# Interface notes on a nanobody against an Actinomycetes phosphopantetheine-binding protein

The target is a phosphopantetheine-binding protein from Actinomycetes, possibly one domain of it: MDESKKVQTMESSPRSHSADLDFSGSADVLELVRSVWRDVLDFEPDDDIGFFDSGGDSHLLFVLVDRLSKASGQKLKTIEVLKADTVSGQADLLIRLRQAQPENSTDDS

The starting nanobody, numbered like the target sequentially along its chain: QVQLVESGGGLVQPGGRLRLSCAASGFISSIKIMQWYRQSPGTERELVAAIFFRPDLTDYGDSVKGRFTISRDNAKTTVYLEMNSLKPEDTATYYCSAFIGGRDYWGRGTQVTVSS

Predicted starting complex, target first:
Amino acid sequence: MDESKKVQTMESSPRSHSADLDFSGSADVLELVRSVWRDVLDFEPDDDIGFFDSGGDSHLLFVLVDRLSKASGQKLKTIEVLKADTVSGQADLLIRLRQAQPENSTDDS
Amino acid sequence: QVQLVESGGGLVQPGGRLRLSCAASGFISSIKIMQWYRQSPGTERELVAAIFFRPDLTDYGDSVKGRFTISRDNAKTTVYLEMNSLKPEDTATYYCSAFIGGRDYWGRGTQVTVSS
């Protein structure tokens, strides 16, 4: 009972398949984004409600973009963050950007 | 459901100026972001400028900062790109884009050629 919310989230399931499969990369990124939003907004965000509908403003957006960039190691553009305006959308954005950066993880040249 | 029409492209000498316009029509009340992108032959498409409906914010590509200005009219149905101090490197097809419902909608593009 004490873990019902956490057990039903992906990060508490040990490398599940289907719903509890190996989402370690995706679940790690989702929790990273969620934690940044929590710090910026000072409350637990809903993964699917937009930043400005969650109480964000233009000043906090500046902070969000900066902190997401630092936490992810990505140089995020404000337009990318605004297009992916939810926690879930920004997690997906970060995953896509990692996959598009061969210089970070490959000997490609 | 959204149609974007660019205009204002043309041939101009280095150091010159142009103003591009993008008229949006159709289901425009849900537009959150309007943008200008450009693409030269043999290159990837790159962001030039973006304007956000909320917050009221603009963003620019590094190569055009201080030379280009994006703006919109009061009805927010037309977006402009003021292009000053044009360089040969600015030669490209310029595309207007609107972001609606998680998707980008594109205009057909207008050609800008900067040549002596």

All structures here are computed, and the verdicts on binding reflect how good each interface is predicted to be; no experiment stands behind them.

## CDR3 and the target's K83

The first mutant changes a single CDR3 residue, D104Y. In the starting design, which serves as the template, D104 forms a salt bridge with the target's K83.

Predicted affinity is far lower, and the template stays as it is. The model gives no trustworthy placement for Y104, so its contacts cannot be read. A likely reason is charge: tyrosine is neutral and cannot replace the acid opposite a lysine.

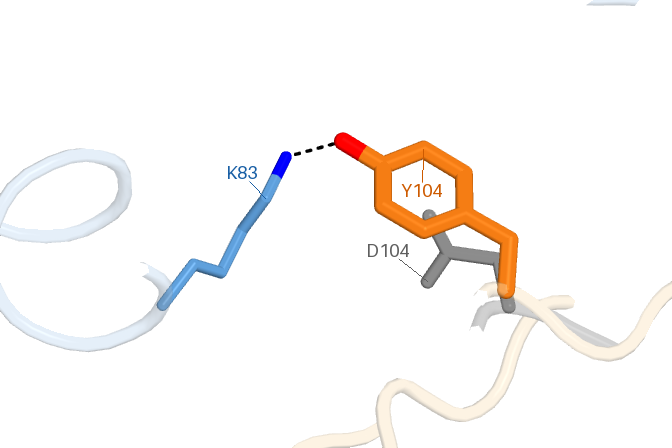
D104Y in close-up, with the old side chain in gray, the new one in orange and the target's K83 in blue. Dashes in these pictures mark polar contacts in a single prediction; the text follows the consensus of the predictions, so the two can differ.

## CDR1 and CDR2 around I79 and D85

The next mutant combines I33E in CDR1 with A50S and D59M in CDR2. I33 lies against the target's I79, L82 and K83, A50 rests on I79, and D59 only grazes T78 and I79.

This mutant is far inferior by the score, and the template is kept. No reliable pose emerges, so the three mutations cannot be told apart. The glutamate may do much of the harm, since a charged side chain is a poor match for I79 and L82.

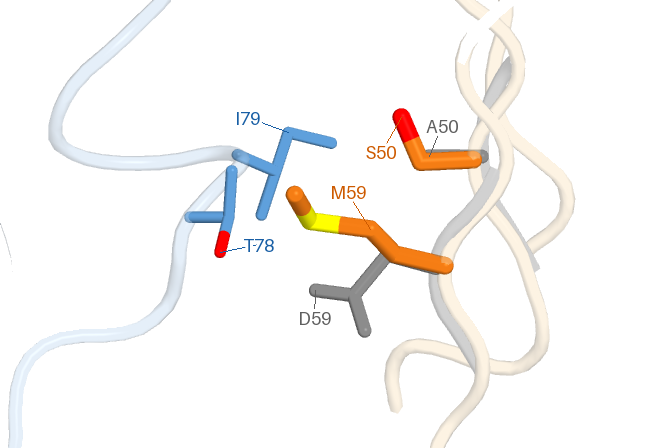
A50S and D59M, with the mutant laid onto the earlier design's pose, near the target's T78 and I79.

Another mutant pairs K32F in CDR1 with L57R in CDR2. K32 makes a salt bridge with the target's D85, while L57 has only a slight contact with L61.

The pair is expected to reduce affinity, and neither mutation is carried forward. The new contacts are too uncertain to describe. Phenylalanine has no charge to offer D85, which may explain part of the loss; the share due to L57R is unknown.

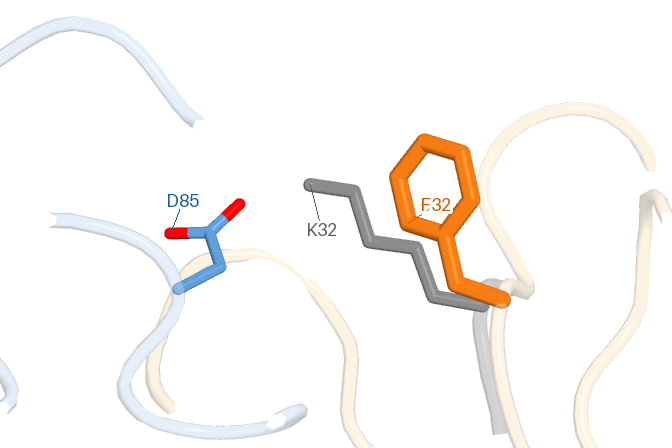
K32F, with the mutant laid onto the earlier design's pose, near the target's D85.

## The CDR3 aromatic and the CDR1 lysine

F99E is made alone. F99, in CDR3, lays its ring against the target's K83, the same lysine that D104 pairs with.

Predicted affinity is lower, and F99 stays in the template. The predicted pose is too unsure to show what E99 does. Glutamate could in principle attract a lysine, so the result suggests that opposite charge does not make up for the lost aromatic surface.

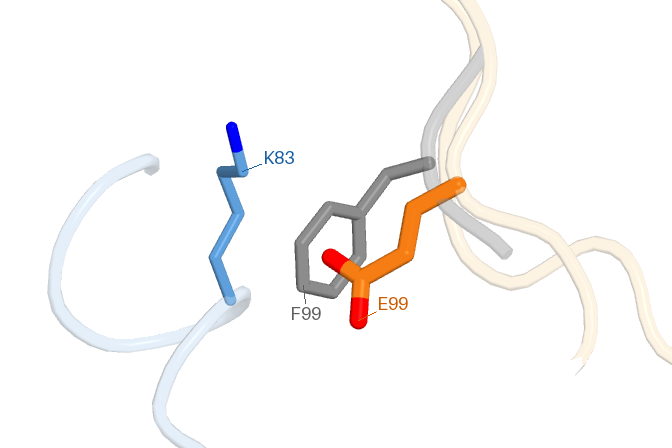
F99E in close-up beside the target's K83.

K32V is also made alone, and so tests the CDR1 lysine without a companion. The residue at stake is again the salt-bridge partner of the target's D85.

By the score this mutant is far inferior, and K32 is retained. No dependable contacts can be listed for V32. The probable cause is the missing positive charge, as valine cannot pair with an aspartate.

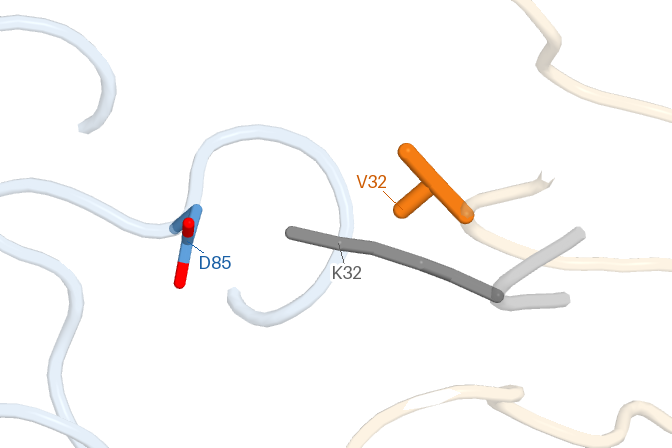
K32V in close-up beside the target's D85.

## CDR2 against the target's F52 and L61

This mutant carries P55R and L57I in CDR2 and I100M in CDR3. P55 sits against the target's F52, L57 grazes L61, and I100 has no steady contact with the target.

It is superior by the score, and all three mutations enter the template. R55 keeps the contact with the target's F52, and I57 now rests on F52, S58, L61 and F62. D59, itself unchanged, gains a side-chain hydrogen bond to the backbone of T78, while M100 still touches nothing steadily. The fuller apolar contact at position 57 may help, but the gain belongs to the three mutations together.

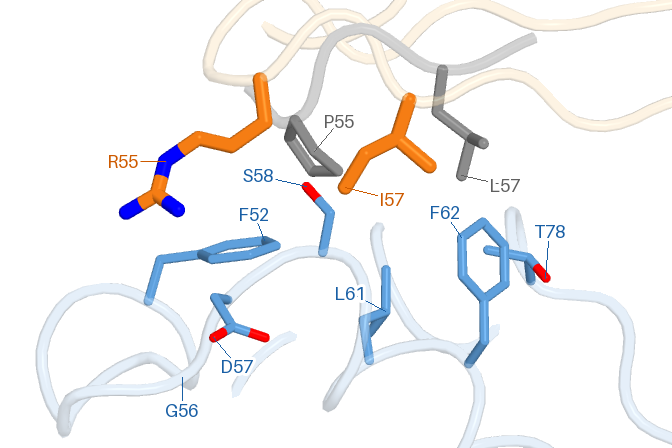
P55R and L57I in close-up, near the target's F52, S58, L61 and F62.

On this updated template, I33L, I57F and F99S are combined. I33 covers the target's I79, L82 and K83; I57 holds the contacts just described; F99 lies on K83.

Predicted affinity falls far below the template's, and none of the three is kept. The model is not sure enough of the pose to show new contacts. Serine is small and polar, so losing the ring at position 99 is one plausible cause, though the other two changes may contribute.

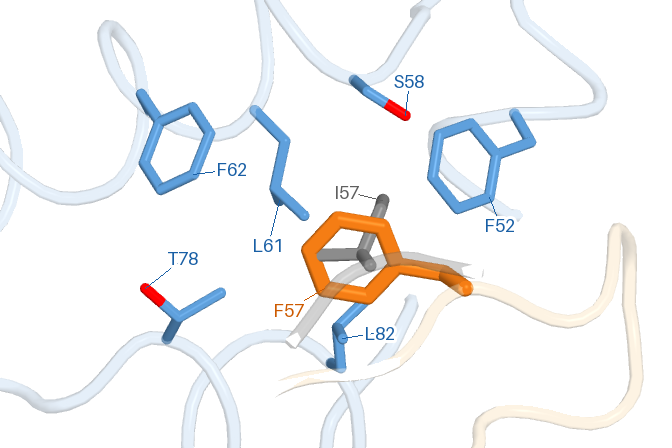
I57F in close-up, near the target's F52, S58, L61, F62, T78 and L82.

F52W in CDR2 is then joined with F99V in CDR3. The binder's F52 rests on the target's own F52 and on L82, and the binder's F99 on K83.

The double mutant is expected to reduce affinity greatly, and the template does not change. Its interface cannot be read with confidence. Valine, like the serine and glutamate tried before it, lacks an aromatic ring for K83, but the larger tryptophan could also be at fault.

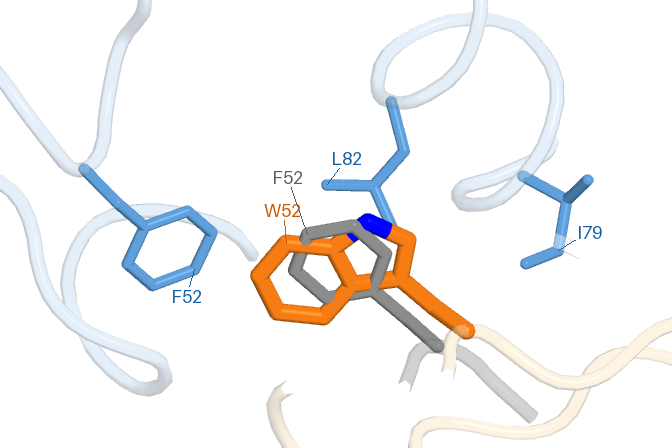
The binder's F52W in close-up, near the target's F52, I79 and L82.

Position 52 changes again in F52Y, here alongside R54A. The binder's F52 has the contacts given above, and R54 forms a salt bridge with the target's D53.

This mutant is expected to enhance affinity, and both mutations join the template. Y52 stays on the target's F52 and L82, whereas A54 has no steady contact, so the salt bridge to D53 is gone. Tyrosine keeps the aromatic ring and adds a polar group, which may suit this site. Which mutation brings the gain is not resolved, but the pairing with D53 appears dispensable in this setting.

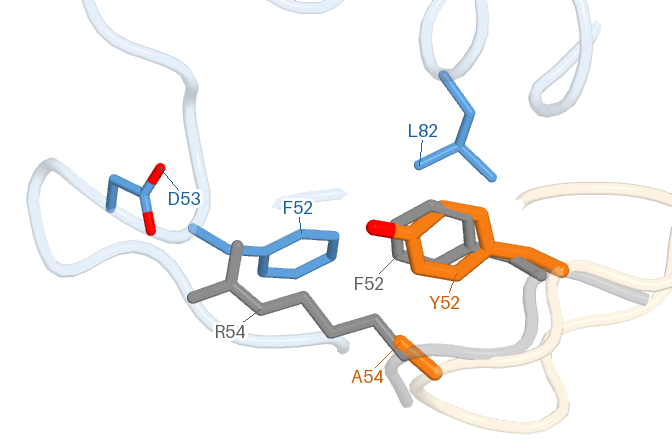
The binder's F52Y and R54A in close-up, near the target's F52, L82 and D53.

F53L changes one CDR2 residue that makes no steady contact with the target.

Predicted affinity is higher, and L53 is carried forward. The leucine does not touch the target steadily either, so the contacts offer no explanation. Any benefit is presumably indirect.

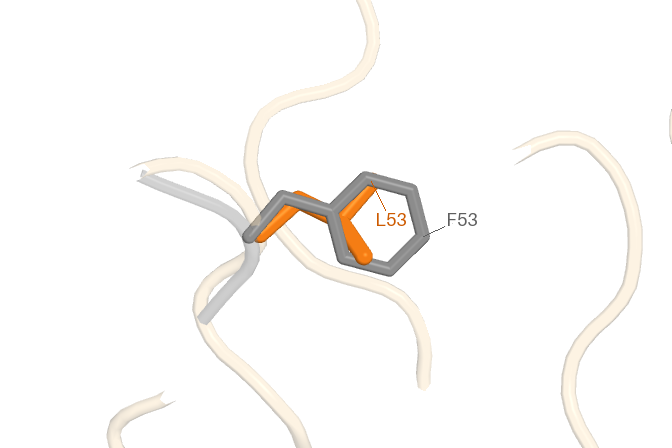
F53L in close-up, with no target residue near enough to be drawn.

## CDR1 and CDR2 together

K32H and Y52M are tested as a pair. K32 holds its salt bridge with the target's D85, and Y52 rests on F52 and L82.

The result is far inferior by the score, and the template keeps K32 and Y52. H32 makes no steady contact, while M52 still covers the target's F52 and L82, and the binder's L47 gains a contact with I79. Losing the charge pair with D85 is the likelier problem, since histidine is mostly neutral near physiological pH.

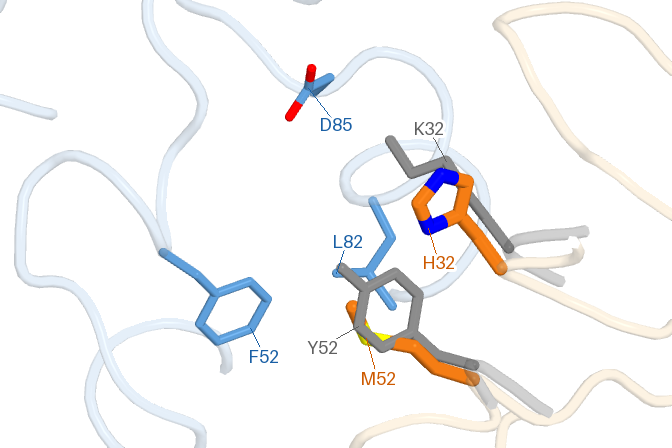
K32H and Y52M in close-up, near the target's D85, F52 and L82.

The next pair is I28T in CDR1 and Y52D in CDR2. I28 has no steady contact with the target; Y52 is the aromatic on F52 and L82.

Predicted affinity is lower, and neither mutation is adopted. T28 remains without a contact, and D52 has only a faint one with L82. An acid is a poor fit for this apolar pair, which probably accounts for at least part of the loss.

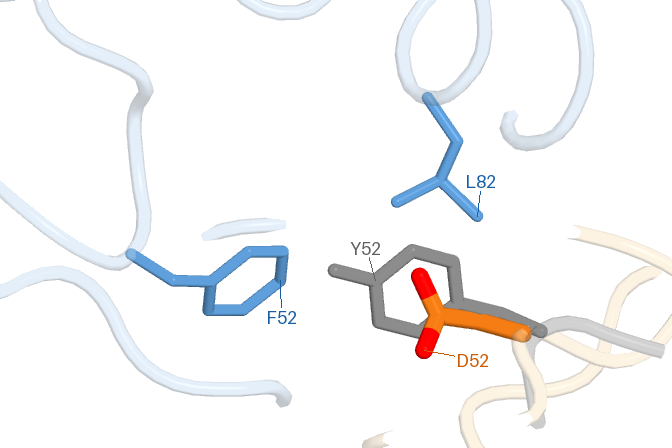
Y52D in close-up, near the target's F52 and L82.

Y52D returns with D59N and D104L. In the current template, D59 rests on the target's K77 and T78, and its side chain hydrogen-bonds to the backbone of T78 and I79. D104 still pairs with K83.

By the score the triple mutant is far inferior, and the template stands. Its pose is not reliable enough to give contacts. Leucine, like tyrosine at the same position, cannot form a salt bridge with K83, though all three mutations could weigh on the result.

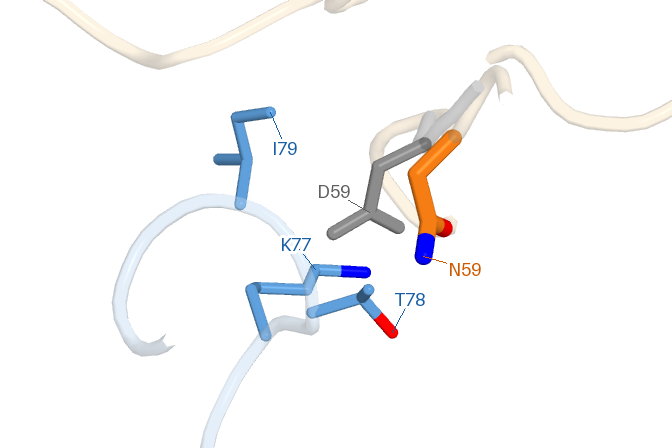
D59N, with the mutant laid onto the earlier design's pose, near the target's K77, T78 and I79.

## CDR2 positions 55, 57 and 59

R55P, which restores the starting residue, is combined with G102N in CDR3. R55 lies against the target's F52, and G102 has no steady contact.

Predicted affinity is much lower, and R55 and G102 remain. P55 still meets F52, and N102 grazes K83. The binder's Q35 and L47 gain contacts with I79, but D59, Y60 and D62 all lose theirs with K77. Fewer acid contacts with that lysine may explain the drop, without showing which mutation is responsible.

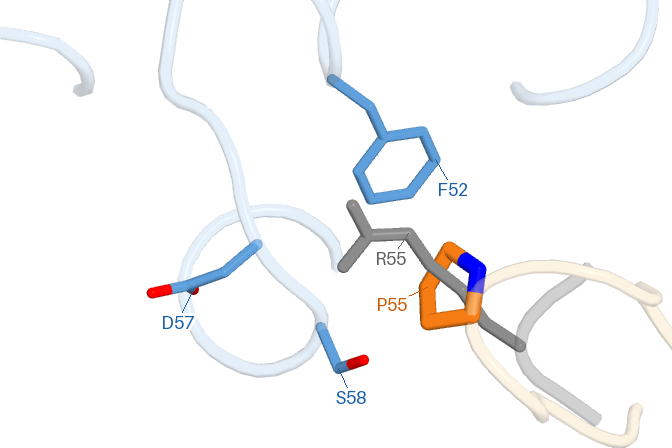
R55P in close-up, near the target's F52, D57 and S58.

Y52E, I57F and D59S change three CDR2 residues at once. Y52 covers the target's F52 and L82, I57 lightly touches F52, S58, L61, T78 and L82, and D59 has the contacts with K77, T78 and I79 already described.

The combination is expected to reduce affinity, and the template is unchanged. F57 gains firmer contacts with S58, L61, F62, T78 and L82, but E52 has none that is steady and S59 only brushes T78. The binder's Y37 gains a hydrogen bond to K83, L47 a contact with I79, and R55 a salt bridge with D53. A50 loses I79, while Y60 and D62 lose K77. The larger ring at 57 apparently does not offset the losses around it.

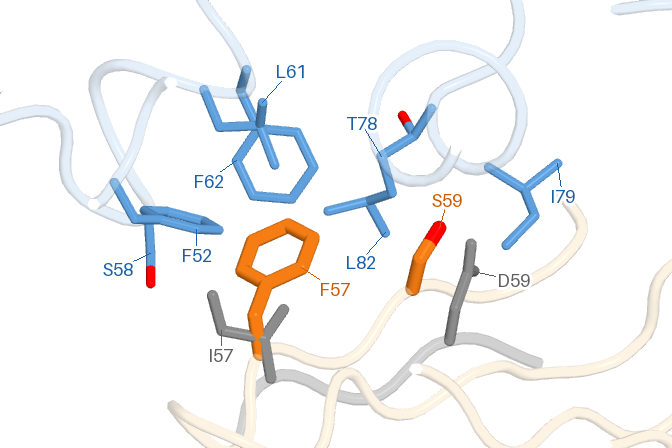
I57F and D59S in close-up, near the target's F52, S58, L61, F62, T78, I79 and L82.

R55H stands alone and replaces the arginine that lies on the target's F52.

It is inferior by the score, so R55 stays. H55 still rests on F52, and the contacts do not explain the loss. Histidine is shorter and mostly uncharged, which may matter here.

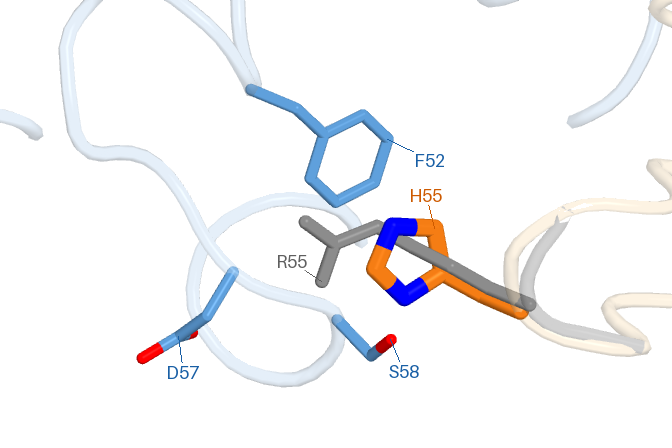
R55H in close-up, near the target's F52, D57 and S58.

I57V is another single mutation, a slight trimming of the side chain that grazes the target's F52, S58, L61, T78 and L82.

Predicted affinity is lower, and I57 is kept. V57 sits firmly against L61, F62 and L82, so the listed contacts do not account for the result. Valine's smaller size may leave the site less well filled.

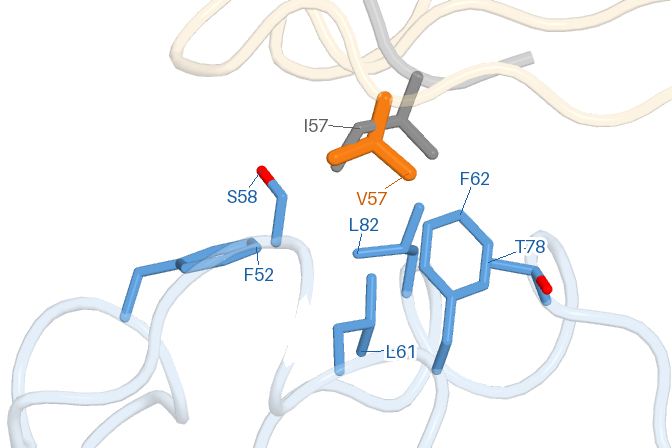
I57V in close-up, near the target's F52, S58, L61, F62, T78 and L82.

R55F and D59F bring two aromatic rings into CDR2. R55 rests on the target's F52, and D59 touches K77 and T78 while hydrogen-bonding to the backbone of T78 and I79.

The pair is expected to reduce affinity, and the template is retained. The binder settles in a shifted pose. F55 still meets F52, and F59 lies on L61, T78 and L82; Y37 gains a hydrogen bond to K83 and L47 a contact with I79. I33 and A50 lose I79, and Y60 loses its backbone hydrogen bond to K77. Phenylalanine cannot provide the polar contacts of D59, a likely part of the cost.

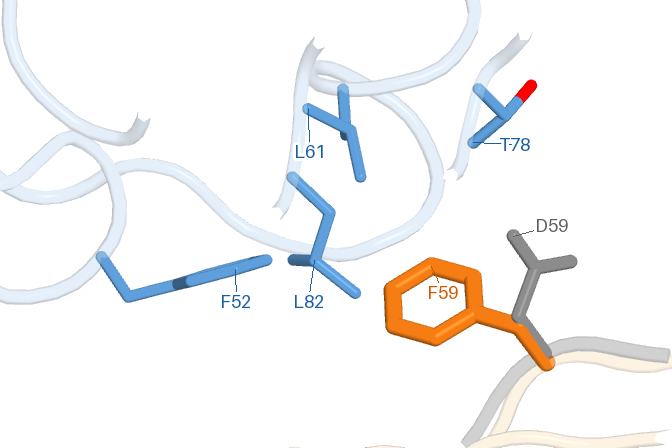
D59F, with the old binder laid onto the new pose, near the target's F52, L61, T78 and L82.

Q35D in CDR1, R55M in CDR2 and D104W in CDR3 are combined. Q35 hydrogen-bonds to the target's K83, R55 rests on F52, and D104 forms its salt bridge with K83.

Predicted affinity is far lower, and all three original residues stay. The model offers no dependable pose. Tryptophan, as neutral as the tyrosine and leucine tried at 104, cannot pair with K83, but the three effects remain mixed.

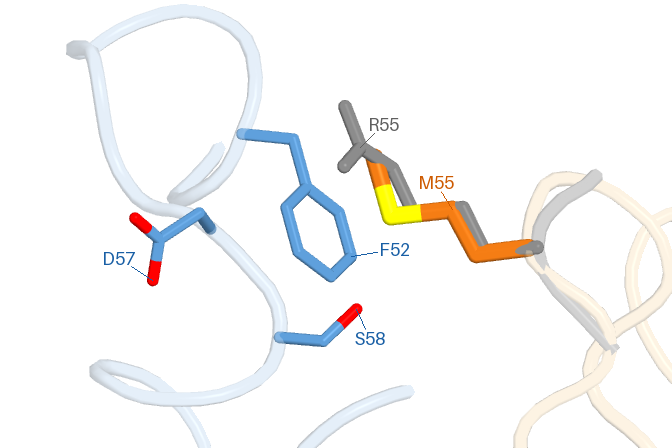
R55M, with the mutant laid onto the earlier design's pose, near the target's F52, D57 and S58.

## The best design

The overall best is the template reached with F53L. It differs from the start by F52Y, F53L, R54A, P55R, L57I and I100M, and its predicted affinity is far higher, with moderate confidence in the interface: QVQLVESGGGLVQPGGRLRLSCAASGFISSIKIMQWYRQSPGTERELVAAIYLARDITDYGDSVKGRFTISRDNAKTTVYLEMNSLKPEDTATYYCSAFMGGRDYWGRGTQVTVSS

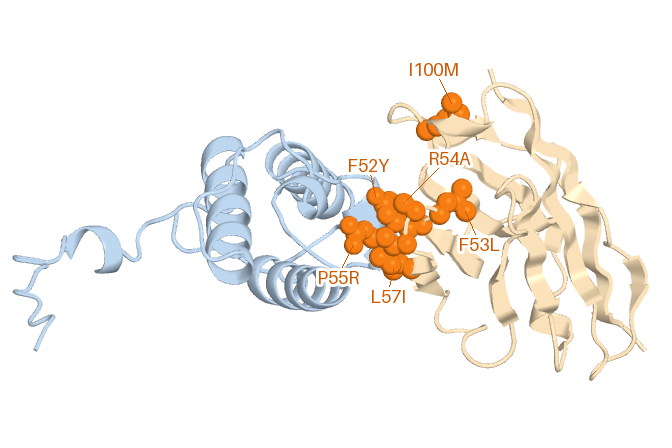
The whole complex, with the target in pale blue, the binder in pale orange and the side chains that differ from the start as orange spheres.

## What this target wants from a binder

The predictions favor charge pairs at the edges of an apolar patch. In CDR1, position 32 should stay lysine to face the target's D85; valine alone is costly there. In CDR3, position 104 should stay an acid for K83, as tyrosine alone is costly too. Position 99 favors phenylalanine on that same lysine, and glutamate is no substitute.

In CDR2, the target's F52 and L82 favor an aromatic residue at 52, with tyrosine in the best design. Acids there appear only in losing combinations, so their own cost is less certain. Position 57 favors isoleucine over valine, and position 55 arginine over histidine, although the contacts explain neither preference. D59 is best left in place near K77, T78 and I79: every replacement loses, but always with other mutations present. The same caution applies to I33, A50 and Q35, near I79 and K83.

Not every contact is worth defending, since the best design lacks the salt bridge to D53. Nor is every gain visible at the interface: F53L is predicted to help without touching the target.